Sequence variants of a minibinder against excinuclease ABC subunit C

The target is bacterial excinuclease ABC subunit C, possibly a single domain of it.

Target sequence: MWTLKIVQPARGPKKDMVDLAAHNAKVSLNNKFELISRDESRTIKAIEELGTQMGIQTPIRIEAFDNSNIQGVDPVSAMVTFVDGKPDKKNYRKYKIKTVKGPDDYKSMREVVRRRYSRVLNEGLPLPDLIIVDGGKGHMNGVIDVLQNELGLDIPVAGLQKNDKHQTSELLYGASAEIVPLKKNSQAFYLLHRIQMRFTDSQSHFIDKHVKRQA

Starting binder sequence: SFTEAEKRQQRRELFAALPAARQALLEQFSAQGGTEDAVRARADRVLARREELKEDGLEHVDVPQPLN

Modelled complex:
Amino acid sequence: MWTLKIVQPARGPKKDMVDLAAHNAKVSLNNKFELISRDESRTIKAIEELGTQMGIQTPIRIEAFDNSNIQGVDPVSAMVTFVDGKPDKKNYRKYKIKTVKGPDDYKSMREVVRRRYSRVLNEGLPLPDLIIVDGGKGHMNGVIDVLQNELGLDIPVAGLQKNDKHQTSELLYGASAEIVPLKKNSQAFYLLHRIQMRFTDSQSHFIDKHVKRQA
Amino acid sequence: SFTEAEKRQQRRELFAALPAARQALLEQFSAQGGTEDAVRARADRVLARREELKEDGLEHVDVPQPLN
């Protein structure tokens, strides 16, 4: 370990100016650390908490799929990406459903996952640490089957299932698709909410593109 | 779509990468247990499926559309 030795004037107006500059640098540095700490509290702490509650390693890269638009004339699945608990918009994707001839989102989700992760393997792209799918145990198992049995990938898969009684979503994980216990005011719960909001944004197309409306 | 010559060249490039991919699958599946023969069979099934999917993708790929 090395140390920096700062030479200071012994007395007079130059010493006063150096002391003021040193104080201002300390204040500026502390403010920067506070901003970093608050950002990490929302993002890094959220994925650390999520990993702990799921019993997995911290999911640095999360890829989440939304099938809410498979009922229309032009069925698509949307994928959003979060890295370090923050949205990674340059890696968002849409997938036009091609091999399924109707609103069958079980087959649609398998098709999208197959296309996504076959390409990831072929192009040497980063694999996610967690995949979140829109659906319950059946959708989760279909995705797991593609990953493990077709592609040889052992990536945690969670499901987002809407609880119609409370109009909320529950995160499911594990062999029995059990509810992951996320407290309503936890950072992991807010992260899940932010992921779900990005599905809504991707459907509208305009919120992230229109920086002027947000700035 | 790709020509037959382009498909052959792509397969040669993939075959050059297969020993590393096979070794990675063998290590992964061995860590999950099973006999040596079962691990090899599983790895070979996955490799064959990956190759099938790459060939199908090369002929029928839609480019994913980025969001925003």

All structures and outcomes here are computed rather than measured, with each substitution's effect inferred from how a model rates the predicted interface.

1. What does p.Ala16Glu + p.Thr35Ser do to the starting binder, our first baseline? Neither Ala16, in its first helix, nor Thr35, in a loop, steadily touches the target. Prediction: The mutant ranks far worse, and no reliable complex emerges. The contacts offer no explanation.

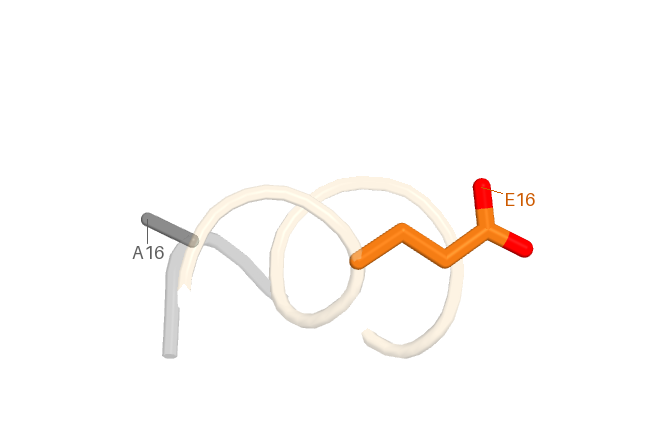
The site of p.Ala16Glu, with the old side chain gray and the new one orange; target residues, blue in close-ups, are too distant to appear. Dashes in these pictures mark polar contacts in a single prediction; the text goes by what most predictions agree on, which may be fewer bonds.

2. How does p.Gln23Glu + p.Pro64Glu fare? Gln23, in the binder's first helix, has no lasting target contact, while Pro64, in its strand, rests against target Arg93. Prediction: The pair is expected to be severely damaging. The binder's placement becomes uncertain, and either substitution could be responsible.

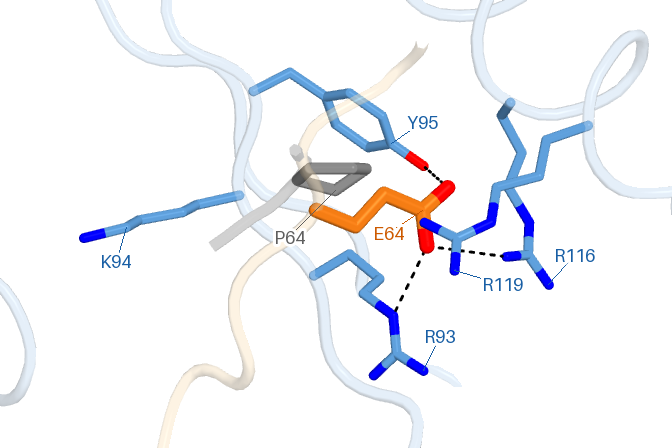
Binder p.Pro64Glu beside target Arg93, Tyr95, Arg116 and Arg119.

3. What about p.Phe29Ile + p.Lys54Arg? Binder Phe29, in the first helix, grazes target Gly152, and binder Lys54, in the second, lies against target Asn122. Prediction: The modelled interaction gets much weaker, with no dependable arrangement. Both substitutions preserve chemical class, so shape may matter at one site or both.

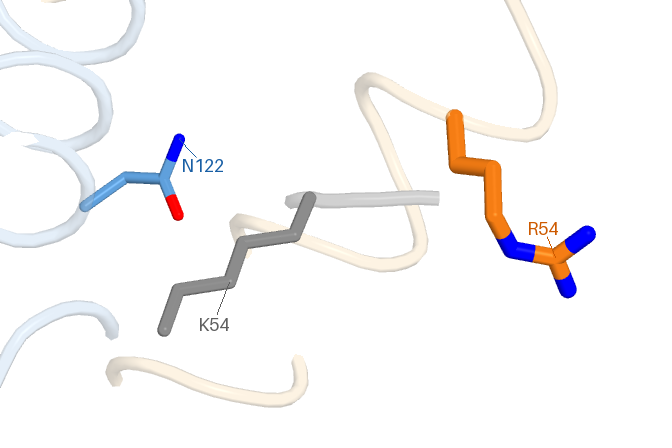
Binder p.Lys54Arg next to target Asn122.

4. What follows from p.Phe29His + p.Pro64Asp? The outgoing residues brush target Gly152 and lean on target Arg93, respectively. Prediction: Binding is predicted to diminish sharply, and the binder cannot be placed reliably. A more polar residue at binder position 29 might disturb helix packing, but its effect is not isolated.

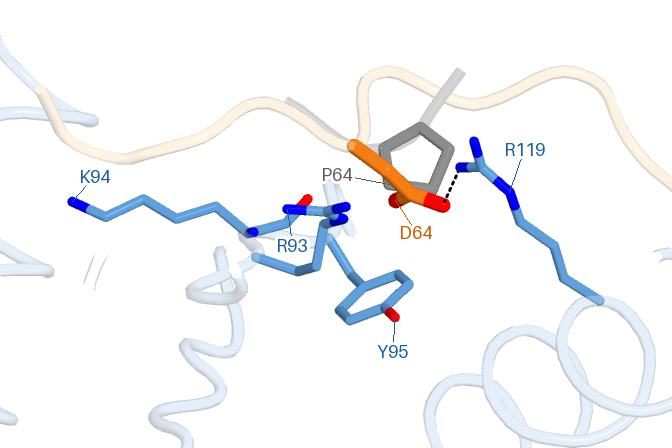
Binder p.Pro64Asp with target Arg93, Lys94, Tyr95 and Arg119.

5. Where does p.Gly57Trp + p.Pro64Glu rank? Gly57, in the binder's second helix, has no steady partner, and binder Pro64 meets target Arg93. Prediction: It ranks better and becomes the baseline. Trp57 lies against target Arg119, while Glu64 forms salt bridges with target Arg93, Arg116 and Arg119 and a hydrogen bond with target Tyr95. Binder Asp56 also gains a salt bridge to target Arg115, and binder Val63 a backbone hydrogen bond to target Lys96. An acid seems suited to this arginine cluster, yet mutant 2 also carries Glu64, so any benefit apparently depends on the accompanying substitution.

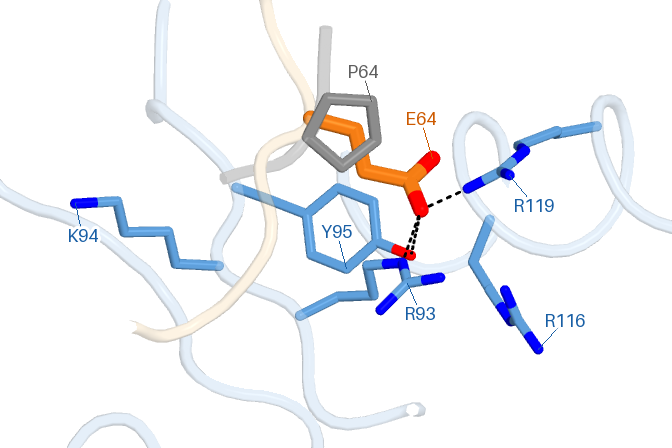
Binder p.Pro64Glu among target Arg93, Tyr95, Arg116 and Arg119.

6. How does this baseline respond to p.Arg50Leu + p.Gln65Trp? Arg50, in the binder's second helix, contacts target Leu121 and Leu151 and hydrogen bonds to the latter's backbone. Gln65, in its strand, pairs backbone to backbone with target Lys94. Prediction: The mutant is predicted to bind far more weakly, without a trustworthy position. Leucine cannot supply arginine's side-chain hydrogen bond, and tryptophan may crowd the strand.

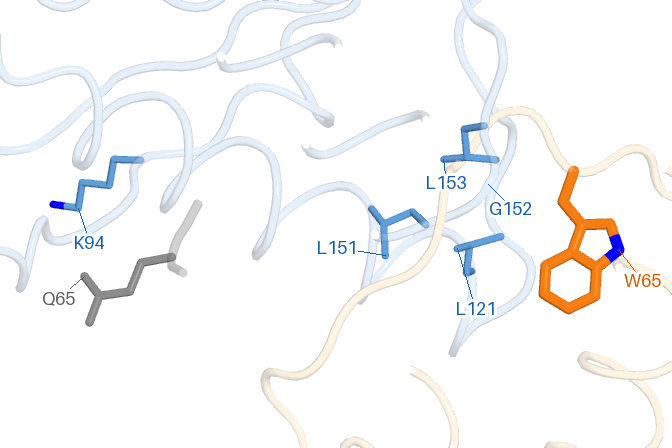
Binder p.Gln65Trp, with target Lys94, Leu121 and Leu151 in view.

7. What is the effect of p.Val46Ser + p.Arg50Lys? Both binder residues touch target Leu151 from the second helix, the valine also reaching target Gly152 and the arginine target Leu121. Prediction: The ranking is much worse, and the complex is poorly defined. Serine offers less nonpolar surface, and lysine may not reproduce arginine's hydrogen bond to the target backbone.

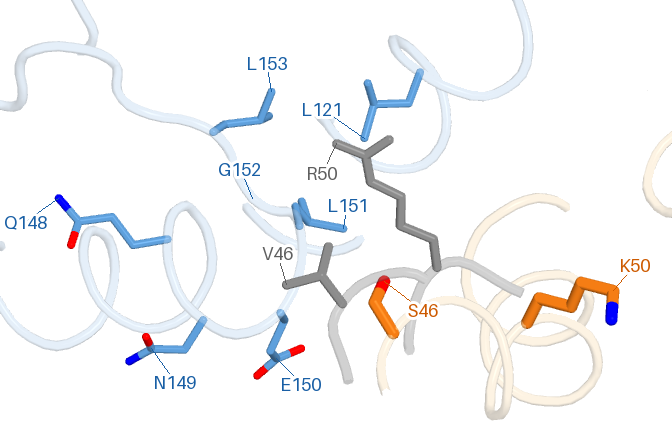
Binder p.Val46Ser + p.Arg50Lys near target Leu121, Leu151 and Gly152.

8. What happens with p.Gln65Trp + p.Leu67Phe? Binder Gln65 makes a backbone hydrogen bond with target Lys94. Leu67, in the binder's final loop, makes another with target Tyr92 and nestles against target Arg93 and Lys94. Prediction: These substitutions are expected to be highly damaging, leaving no credible binding mode. Bulky rings may fit poorly here, although Trp65, shared with mutant 6, is never tested alone.

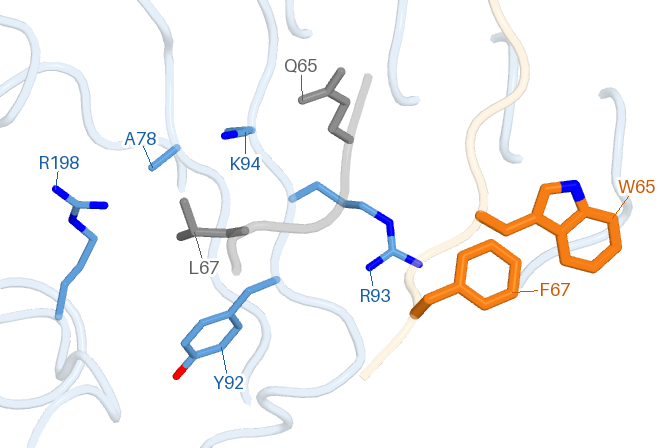
Binder p.Gln65Trp + p.Leu67Phe alongside target Ala78, Tyr92, Arg93 and Lys94.

9. How does p.His60Glu + p.Glu64Tyr compare? His60, in the binder's second helix, skims target Lys98 and Arg115, while binder Glu64 engages the target's arginine cluster. Prediction: The modelled interaction gets weaker. The binder shifts, Glu60 finds no steady partner, and Tyr64 settles against target Lys90 and Arg93. Losing the salt bridges of Glu64 is a plausible cause.

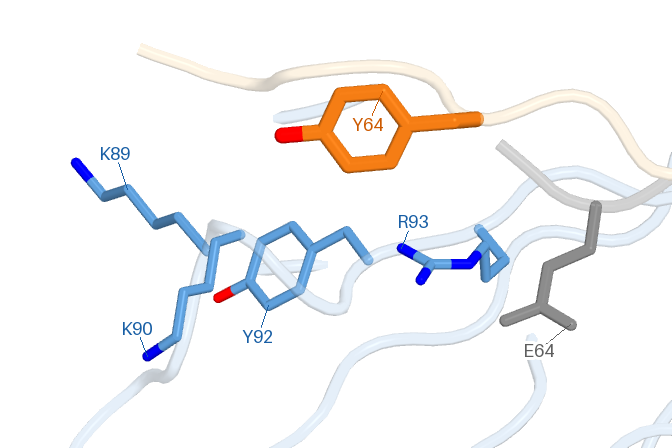
Binder p.Glu64Tyr with target Lys89, Lys90, Tyr92 and Arg93.

10. What comes of p.Pro66Tyr + p.Leu67Val? Pro66, in the binder's strand, lightly touches target Tyr92 through Lys94, the stretch that binder Leu67 holds. Prediction: This mutant ranks worse. It docks differently, with Tyr66 against target Asn24, Ala25 and Ser28, and Val67 against target Ala21. The altered tail may be less suited to its former site.

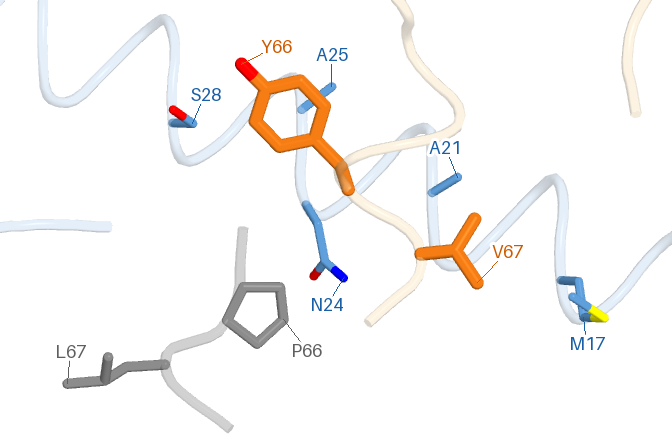
Binder p.Pro66Tyr + p.Leu67Val by target Ala21, Asn24, Ala25 and Ser28.

11. What does p.Arg49Lys + p.Asp56Asn do in the second helix? Binder Arg49 forms a salt bridge with target Glu150, close to the like charge of target Arg114, and binder Asp56 pairs with target Arg115. Prediction: Computed binding diminishes greatly, and no placement is convincing. Asparagine removes a charge, and lysine may reach target Glu150 less well.

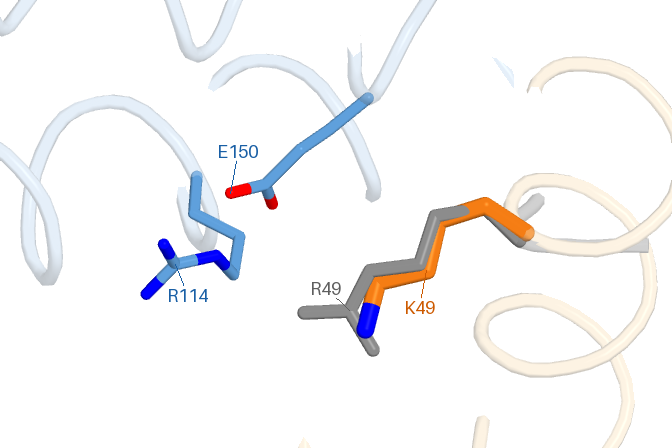
Binder p.Arg49Lys near target Arg114 and Glu150.

12. And p.Arg49His + p.Leu67Gln? Binder Arg49 pairs with target Glu150, while binder Leu67 lies along target Tyr92 through Lys94. Prediction: Far weaker binding is expected, with the geometry unresolved. Shorter, mostly neutral histidine probably forfeits the salt bridge, and polar glutamine may pack less well than leucine.

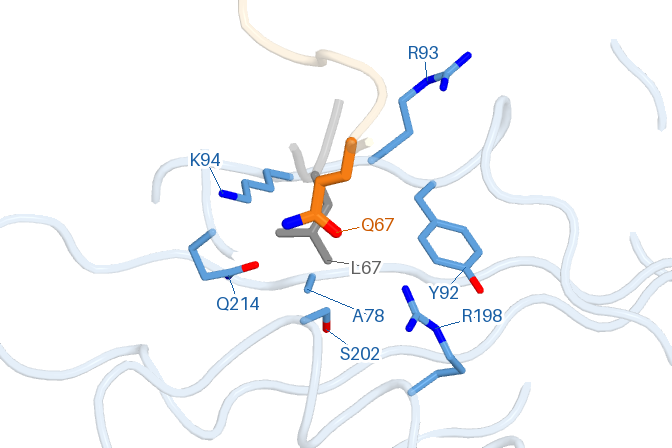
Binder p.Leu67Gln with target Ala78, Tyr92, Arg93 and Lys94.

13. How does p.Arg12Lys + p.Leu14Phe fare? Both positions sit in the binder's first helix, without steady target contacts. Prediction: The pair is predicted to be advantageous and joins the baseline. Neither new residue engages the target, and binder Asp56, Trp57 and Val63 lose interactions gained in mutant 5, so the contacts do not explain the improvement.

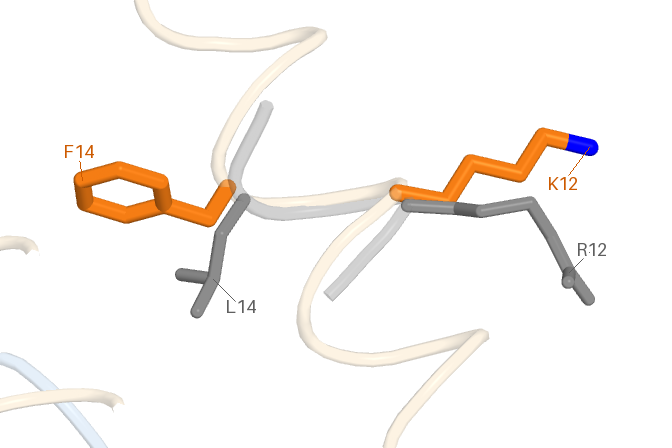
Binder p.Arg12Lys + p.Leu14Phe, with no target residue near enough to draw.

14. What about p.Lys54Leu + p.Val63Asp? Binder Lys54 rests on target Asn122, and Val63, ending the binder's second helix, now lacks a steady partner. Prediction: Together they are predicted to boost binding greatly, and both are carried forward. Leu54 only grazes target Asn122, while Asp63 forms salt bridges with target Lys98 and Arg115 and a backbone hydrogen bond with target Lys96. Binder Trp57 returns to target Arg119, and binder Gln28 and His60 gain hydrogen bonds to target Gly152 and Lys98, respectively. Matching the target's positive charge is a likely reason, though Leu54 may contribute.

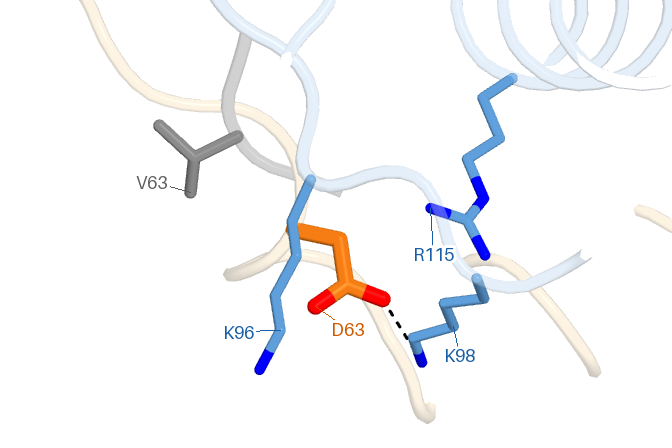
Binder p.Val63Asp beside target Lys96, Lys98 and Arg115.

15. Where does p.Arg49Asn + p.Asp63Glu rank? Binder Arg49 pairs with target Glu150, and binder Asp63 with target Lys98 and Arg115. Prediction: It ranks far worse. Asn49 hydrogen bonds to the backbone of target Glu150, and Glu63 merely brushes target Arg115. Salt bridges vanish at both positions, suggesting that side-chain length matters as well as charge.

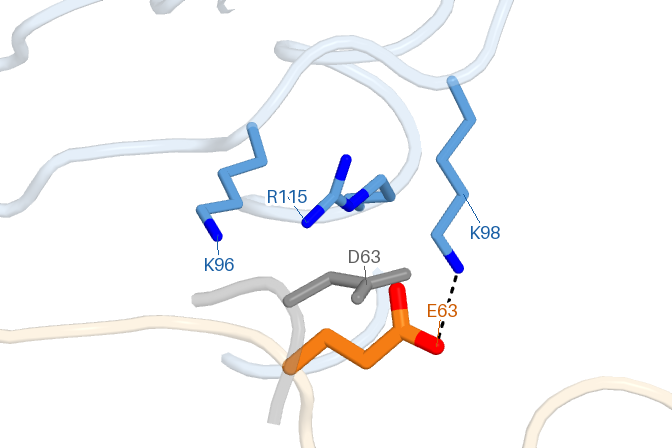
Binder p.Asp63Glu beside target Lys96, Lys98 and Arg115.

16. What is the effect of p.Leu53Tyr + p.Glu64Tyr? Leu53, in the binder's second helix, leans on target Arg114, and binder Glu64 holds the target's Tyr95 and arginine cluster. Prediction: The modelled interaction gets much weaker. Tyr53 hydrogen bonds to target Arg114 and Glu150, Tyr64 lies against target Arg115 and Arg119, and binder Asp63 loses its backbone bond to target Lys96. As in mutant 9, the new contacts probably cannot replace the salt bridges of Glu64.

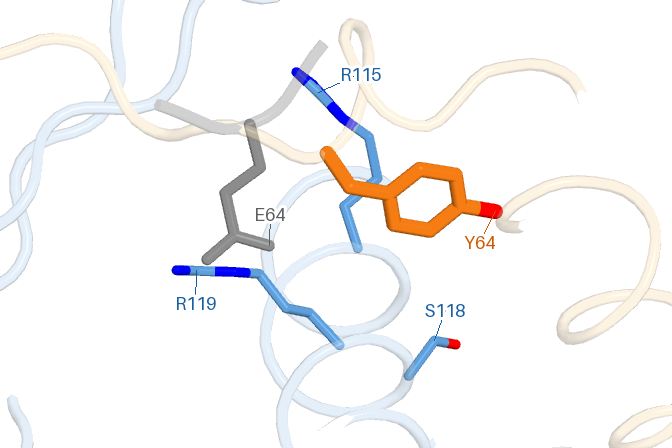
Binder p.Glu64Tyr with target Arg115, Ser118 and Arg119.

The best design overall is mutant 14, which ranks far better than the start and has a confidently predicted interface. It carries p.Arg12Lys + p.Leu14Phe + p.Lys54Leu + p.Gly57Trp + p.Val63Asp + p.Pro64Glu.

Final binder sequence: SFTEAEKRQQRKEFFAALPAARQALLEQFSAQGGTEDAVRARADRVLARREELLEDWLEHVDDEQPLN

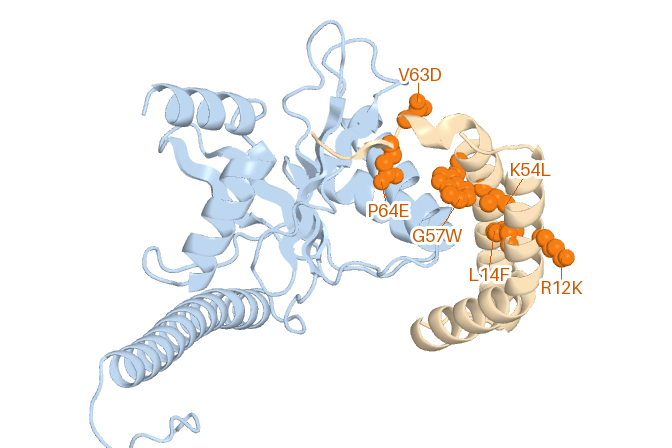
The final complex, with the target pale blue, the binder pale orange and side chains that differ from the start as orange spheres.

What does this target want from a binder? Because substitutions come in pairs, preferences at single positions are inferences. The predictions favor acids facing its basic surface: aspartate at binder position 63 for target Lys98 and Arg115, and glutamate at 64 for target Arg93, Arg116 and Arg119. Nearby, the broad ring of binder Trp57 covers target Arg119, Asn122 and Glu123, while binder Gln65 and Leu67 pair with the target's backbone.

Along the binder's second helix, the predictions favor keeping nonpolar Val46 and Leu53, Arg49 for target Glu150, and Arg50 for the backbone of target Leu151. They disfavor mutants that replace those arginines, put tyrosine at binder position 64 or add aromatic bulk at 65 to 67. Even conservative or distant substitutions deserve checking, since they can move the ranking either way.